Substitutions in a minibinder against a DjlA N-terminal domain-containing protein

The surface covered by the binder was a largely helical patch on a co-chaperone DjlA N-terminal domain-containing protein from a Deltaproteobacteria bacterium. It combined alanine, valine and leucine side chains with several charged residues and neighbouring glycine-containing loops. All structures and binding effects described here came from computation, not from experiment.

Target sequence: MVDRASLAADFMYLTQFGFESAPPKTNPEIVNSMVKAVFSVINGDGKITPRERAWVKGYFATKGYPEDVVDSIDTMQALPVEDIVALMAESILRFGANLLLYDAIRAASADGKYPDGERTSVTRVAAALGVSSNTVTAIEKLVVEEEELLARRVALLFPHGHPNLADRYRR

Starting binder sequence: RRRLTRAERRAERRGQSPRYQELFDALEAAYEALMRALGKNSEEELDEFLEEQEIDLDGATEDQLASFLRQVRAVYKVVAKR

The 82-residue binder met this patch with its second, third and fourth helices and nearby loop residues. Each variant was made from the best design so far, called the parent, and compared with it. Substitutions were always in the binder, and target residues are labelled as such.

1. The first variant had glutamate in place of Tyr31 and lysine in place of both Gln71 and Ala74. Predicted affinity fell sharply. In the parent, Tyr31 on helix 2 hydrogen-bonded to the backbone of target Glu90 and lay against target Leu93. On helix 4, Gln71 rested on target Gly130 and Ala74 on target Leu129. The variant could not be placed reliably on the target, so its contacts were unknown. An acid near target Glu90 and a long charged side chain against a leucine were both plausible liabilities, but neither was tested alone. The starting design remained the parent.

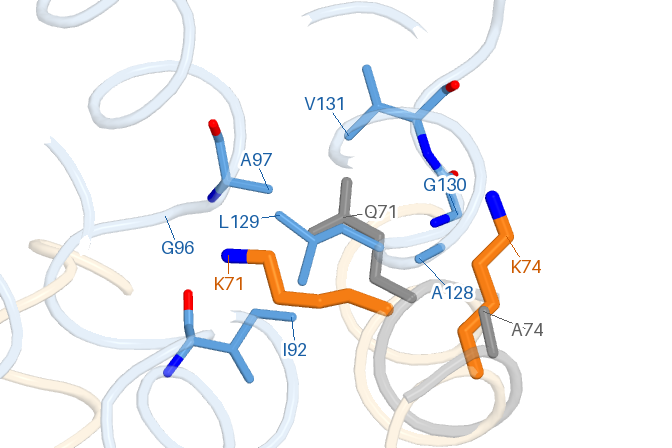
Lysines in place of Gln71 and Ala74, laid onto the earlier pose near target Leu129 and Gly130, with old side chains gray, new ones orange and target residues blue. Each close-up shows one of several predicted models, with close polar atoms joined by dashes; the description keeps to bonds found in a majority of the models.

2. Phenylalanine in place of Tyr31, serine in place of Leu38 and glutamate in place of Ala74 were together expected to reduce affinity greatly. Phenylalanine kept the ring but lacked the hydroxyl, the likely donor to the backbone of target Glu90. Serine was much shorter and more polar than the leucine that had covered target Ala89, and glutamate brought a charge to the position facing target Leu129. Any of these could have mattered, and no dependable pose emerged to help distinguish them. None was kept.

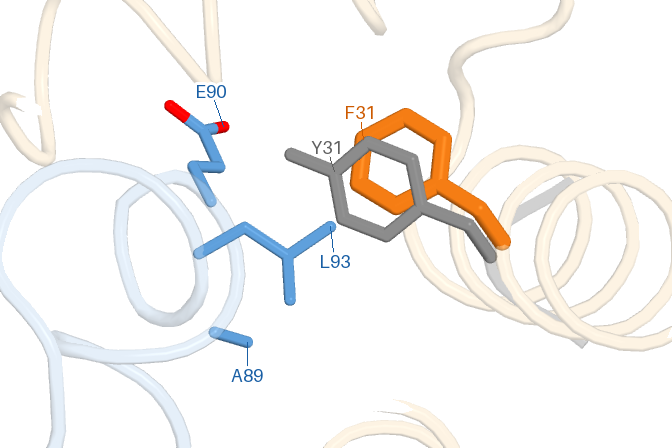
Phenylalanine in place of Tyr31, overlaid on the earlier pose beside target Ala89, Glu90 and Leu93.

3. With histidine in place of Met35 and phenylalanine in place of Val75, predicted affinity dropped steeply. Met35 on helix 2 had leaned on target Glu90, while Val75 on helix 4 sat among target Val85, Ala89 and Leu129. The variant's binding mode was uncertain. A rigid ring may have been too large for the hydrophobic space that valine occupied, although the exchange of flexible methionine for a polar ring could also have contributed. The parent stayed as it was.

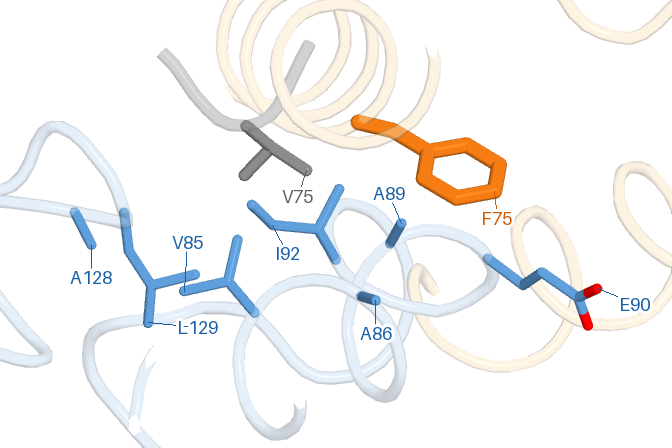
Phenylalanine in place of Val75, superimposed on the earlier pose among target Val85, Ala89, Ile92 and Leu129.

4. Next came leucine in place of Val75 and leucine in place of Arg82, a pair expected to reduce affinity. The binder's terminal Arg82 had formed a salt bridge with target Asp83 and touched target Ala86, and leucine could not supply that charge. At position 75, leucine preserved the hydrophobic character but added length. Again the pose was unreliable. The result fitted a tight space around Val75, a useful salt bridge at the terminus, or both, and the pair was dropped.

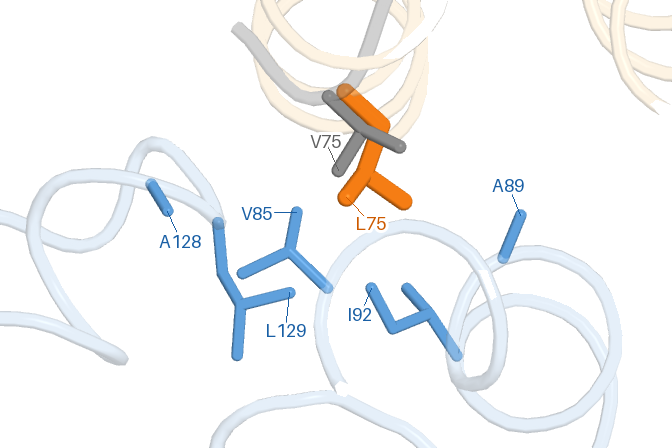
Leucine in place of Val75, shown with target Val85, Ala89, Ile92 and Leu129.

5. Aspartate in place of Ser42 and leucine in place of Val79 raised predicted affinity. Position 42, in a loop, had no lasting contact with the target in either form. Leu79 on helix 4 lay against target Ala86, as the valine had. Further along that helix, Gln71 gained contact with target Leu129 and Val78 with target Ala128. The longer leucine may have seated the helix better over the small alanine, though an indirect effect of the aspartate could not be excluded. This variant became the parent.

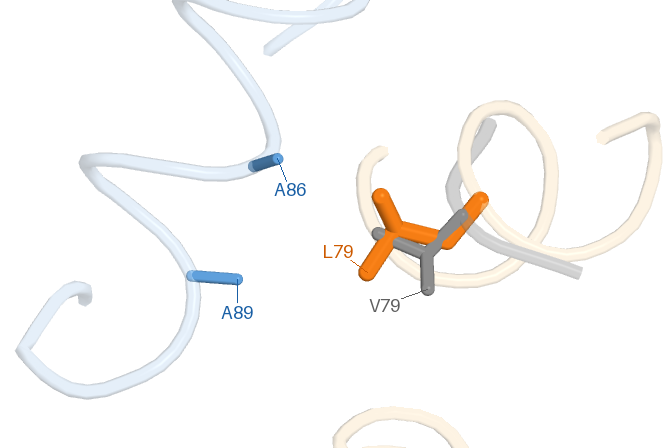
Leucine in place of Val79, next to target Ala86 and Ala89.

6. A variant with lysine in place of Tyr31 and serine in place of Arg70 was expected to enhance affinity. Lys31 kept the tyrosine's contact with target Leu93, presumably through the hydrocarbon part of its side chain. On helix 4, Arg70 had only grazed target Gly130, whereas Ser70 hydrogen-bonded to its backbone. A short side chain may have allowed a closer approach to that loop. Elsewhere, Leu34 moved from target Ala89 to target Leu93, Phe49 also reached that leucine, and Gln53 shifted from it to target Arg94. Lys40 lost its salt bridge with target Glu90. With so much rearranged, neither substitution could take sole credit, and both were carried forward.

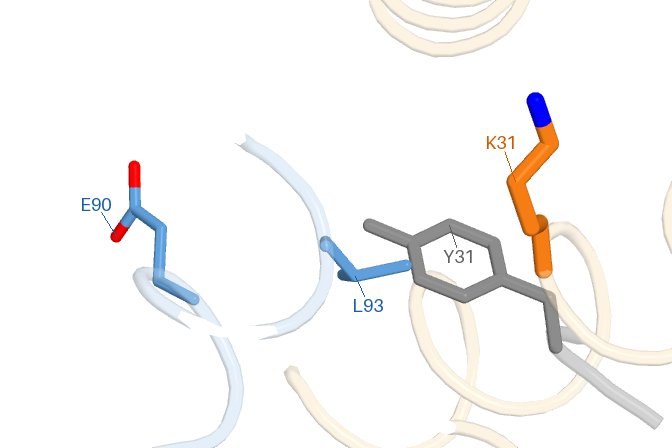
Lysine in place of Tyr31, beside target Glu90 and Leu93.

7. Glutamate in place of Asp56, arginine in place of Gln71 and valine in place of Ala74 brought a large fall in predicted affinity. Asp56 on helix 3 had no persistent target contact in this parent. Gln71, however, now hydrogen-bonded to the backbone of target Ala97 and lay against target Val131, and Ala74 still met target Leu129. No trustworthy pose was obtained. Arginine may have been too long to reproduce the glutamine's bond, or branched valine too bulky for the alanine's place. The parent was retained.

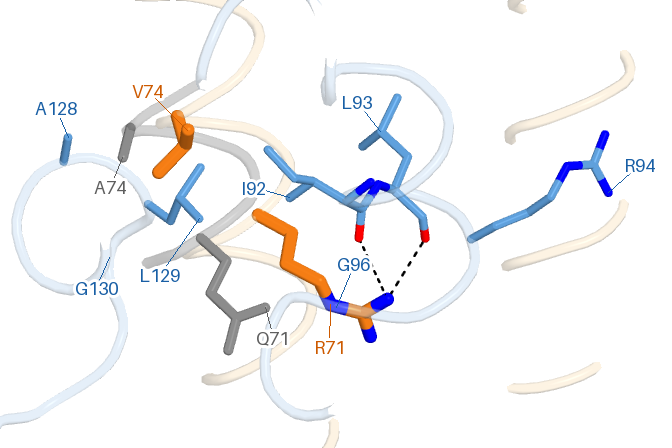
Arginine in place of Gln71 and valine in place of Ala74, laid onto the earlier pose near target Ile92, Gly96, Leu129 and Gly130.

8. Combining alanine in place of Leu38 with methionine in place of Gln53 was expected to reduce affinity substantially. Leu38 had covered target Ala89, but alanine only brushed that residue and target Ala86. On helix 3, Met53 met target Leu93 where the glutamine had met target Arg94. Several contacts from the starting design returned, including the Lys40 salt bridge with target Glu90. Helix 4, though, lost the Ser70 hydrogen bond and the contacts of Ala74 with target Leu129 and Val75 with target Ala89. Shortening residue 38 may have removed a support and let the binder shift. This variant was discarded.

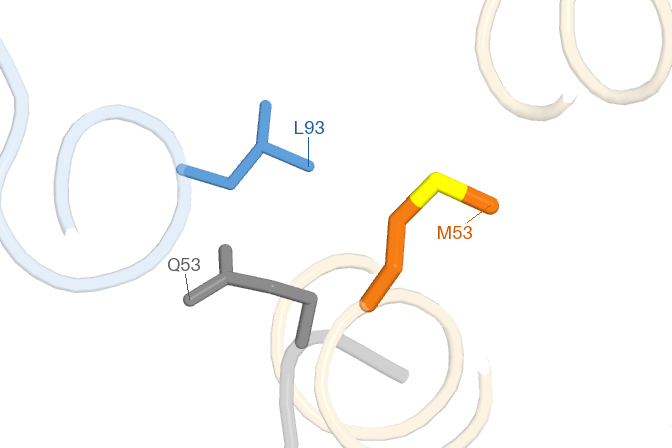
Methionine in place of Gln53 by target Leu93, with the old binder laid onto the new pose.

9. With arginine in place of Leu38, methionine in place of Gln53 and alanine in place of Ser67, predicted affinity rose. Arg38 exchanged the leucine's contact with target Ala89 for salt bridges to target Glu29 and Glu90, a good match for a long, positive side chain. Met53 only skimmed target Leu93 and Arg94, and residue 67 remained at the fringe of target Gly130. Lys31 turned from target Leu93 to a salt bridge with target Glu90, while Ala30 took up contact with the leucine. Since the previous variant also contained Met53, the difference between them lay at positions 38 and 67, with arginine the likelier explanation. All three substitutions entered the parent.

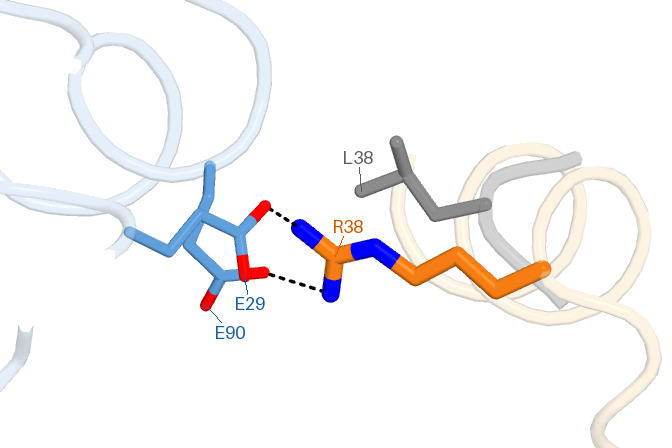
Arginine in place of Leu38 with target Glu29 and Glu90, the old binder overlaid on the new pose.

10. This variant carried lysine in place of Leu34, leucine in place of Gln71 and lysine in place of Val72. Its predicted affinity was far lower. Leu34 had lain across target Ala89 and Glu90, and Val72 against target Leu93, so the lysines put charge where hydrophobic side chains had met the target. Leucine at 71 could not make the glutamine's hydrogen bond to the backbone of target Ala97. These were plausible costs, but the modelled complex was too uncertain to show them. Nothing was carried forward.

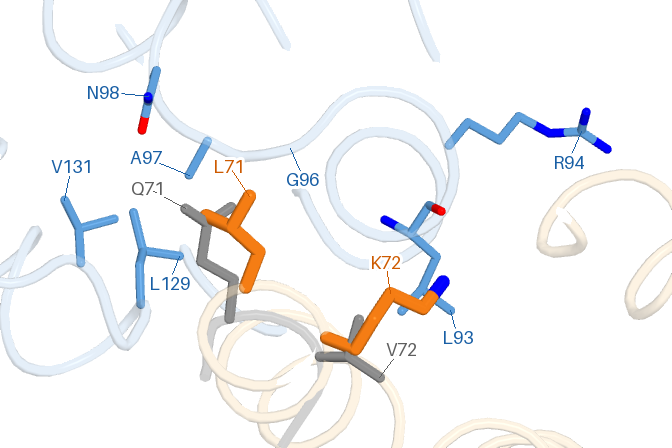
Leucine in place of Gln71 and lysine in place of Val72, superimposed on the earlier pose near target Leu93, Ala97, Asn98 and Val131.

11. Tyrosine in place of Lys31, valine in place of Ala37 and alanine in place of Ser70 were jointly expected to enhance affinity. Lys31 had paired with target Glu90 but also sat near the like charge of target Arg94. The restored tyrosine made only glancing contact with those residues and target Leu93. Ala70 gave up the hydrogen bond to target Gly130, and residue 37 made no regular target contact before or after. Leu79 gained contact with target Ala89 as Leu34 lost it. The contacts did not clearly explain the gain, though relief of charge repulsion and alanine's preference for helices may have helped. This became the new parent.

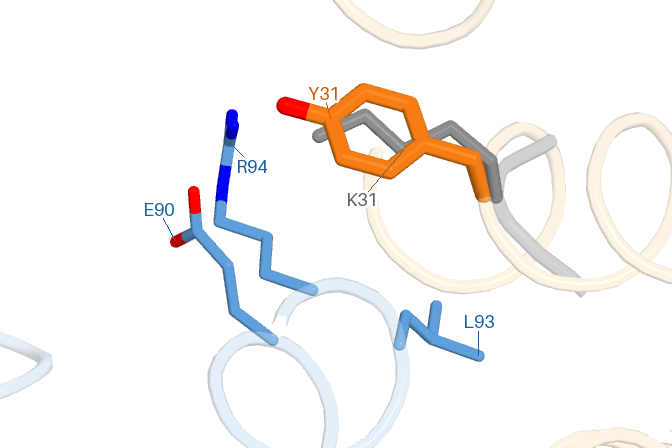
Tyrosine in place of Lys31, alongside target Glu90, Leu93 and Arg94.

12. Predicted affinity fell heavily with alanine in place of Leu34, isoleucine in place of Phe68 and serine in place of Ala70. Leu34 had rested on target Glu90, which alanine scarcely reached. Phe68 on helix 4 had spanned target Leu93 and Gly96, while isoleucine held no stable contact. Ser70 did not recover its earlier hydrogen bond. Gln71 lost its bonds to target Ala97 and Asn98, and Glu45 came close to the like charge of target Glu90. Serine at 70 had been tolerated before, so the smaller hydrophobic side chains seemed the likelier cause. The parent was unchanged.

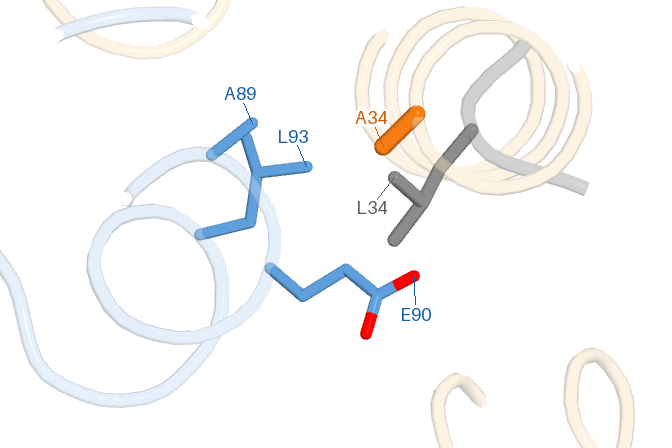
Alanine in place of Leu34, near target Ala89, Glu90 and Leu93.

13. Serine in place of Ala30 and alanine in place of Val78 were expected to reduce affinity by a wide margin. Ala30 on helix 2 had touched target Leu93, and the more polar serine did not stay in contact. Val78 on helix 4 had covered target Val85 and Ala86, but alanine reached only the valine. Leu34 also lost target Glu90, and Phe49 lost target Leu93 and Arg94. New contacts from Arg38 and Gln71 apparently did not compensate for the thinner hydrophobic packing. Neither substitution was kept.

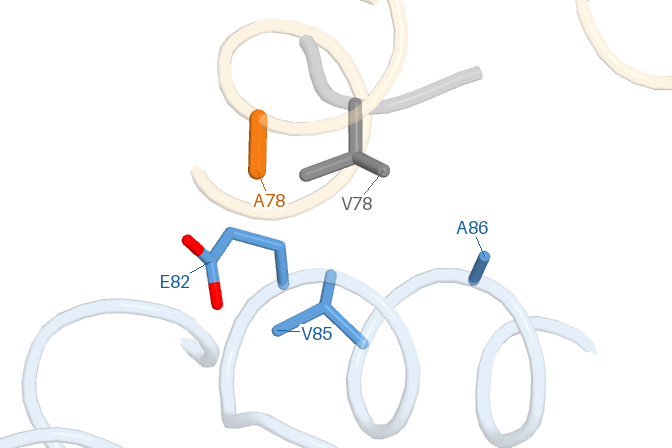
Alanine in place of Val78, facing target Glu82, Val85 and Ala86.

14. Arginine in place of Glu12 and phenylalanine in place of Met53 lowered predicted affinity considerably. Residue 12 on helix 1 had no sustained target contact in either form. Met53 had lain along target Arg94, whereas the phenylalanine settled on target Leu93. Ala30 lost that leucine and Arg38 lost its salt bridge with target Glu90, although Asp56 gained one with target Arg94. The ring may have pushed the binder into a less favorable position, but the charge reversal at 12 could have acted indirectly. The variant was set aside.

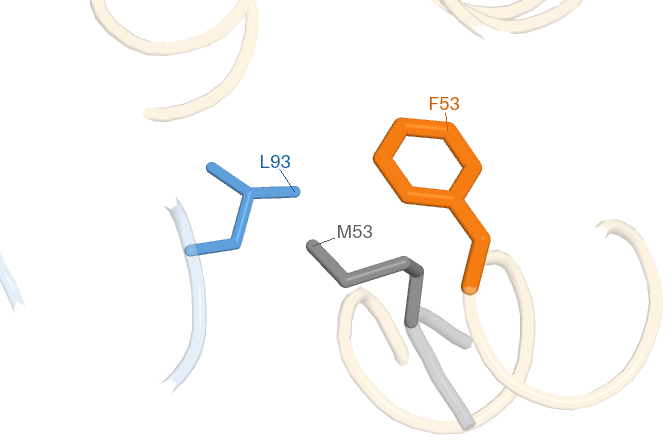
Phenylalanine in place of Met53 by target Leu93, with the old binder superimposed on the new pose.

15. With histidine in place of Phe68 and isoleucine in place of Gln71, predicted affinity declined sharply. His68 kept contact with target Leu93 but not target Gly96. Gln71 had hydrogen-bonded to target Asn98 and the backbone of target Ala97 while touching target Val131. Isoleucine, which has no polar side-chain group, met target Leu93 instead. Contacts from Ala30, Leu34 and Phe49 disappeared too, suggesting that the disturbance spread across the interface. The parent stood.

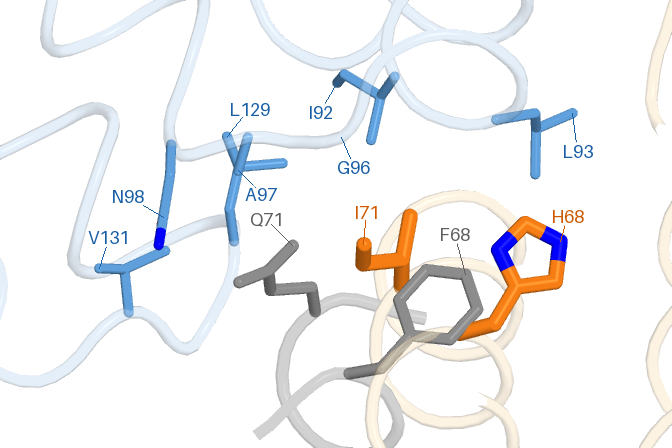
Isoleucine in place of Gln71 and histidine in place of Phe68, near target Leu93, Gly96, Ala97, Asn98 and Val131.

The best design overall was variant 11, with a confidently modelled interface and far higher predicted affinity than the start. It had valine in place of Ala37, arginine in place of Leu38, aspartate in place of Ser42, methionine in place of Gln53, alanine in place of both Ser67 and Arg70, and leucine in place of Val79.

Final binder sequence: RRRLTRAERRAERRGQSPRYQELFDALEAAYEALMRVRGKNDEEELDEFLEEMEIDLDGATEDQLAAFLAQVRAVYKVLAKR

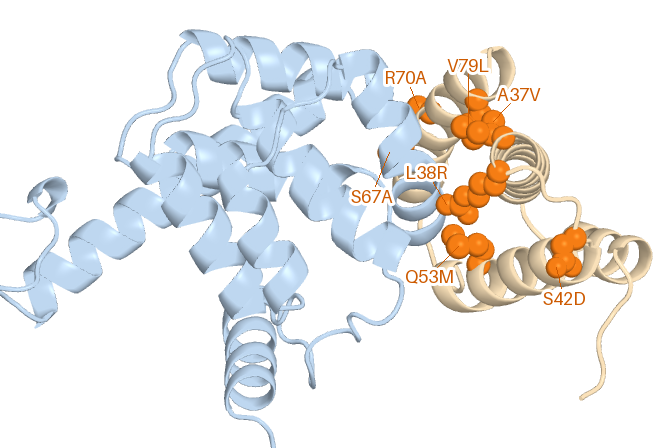
The whole final complex, with the target pale blue, the binder pale orange and side chains that differ from the start as orange spheres.

On this target, the predictions favored a closely fitted hydrophobic core. Binder Ala30, Phe49, Phe68 and Val72 surrounded target Leu93, and Leu34 lay against target Glu90. Along helix 4, Val75, Val78 and Leu79 covered the strip from target Val85 to Leu93, while small Ala74 faced target Leu129. Around this core they favored matched polar partners: Arg38 for target Glu29 and Glu90, Glu52 for target Arg94, Arg82 for target Asp83, and Gln71 for target Ala97 and Asn98. Flexible methionine suited position 53, and a small residue suited position 70.

The changes to avoid, according to the predictions, were enlarging Ala74 or Val75, shrinking Leu34, Val78 or residue 38, replacing Phe68 or Gln71, adding a ring at 53, and putting polar or charged side chains at 30, 34 or 72. Every variant combined substitutions, so these preferences remained inferences, best supported where different replacements repeatedly accompanied a loss, as at positions 71 and 74.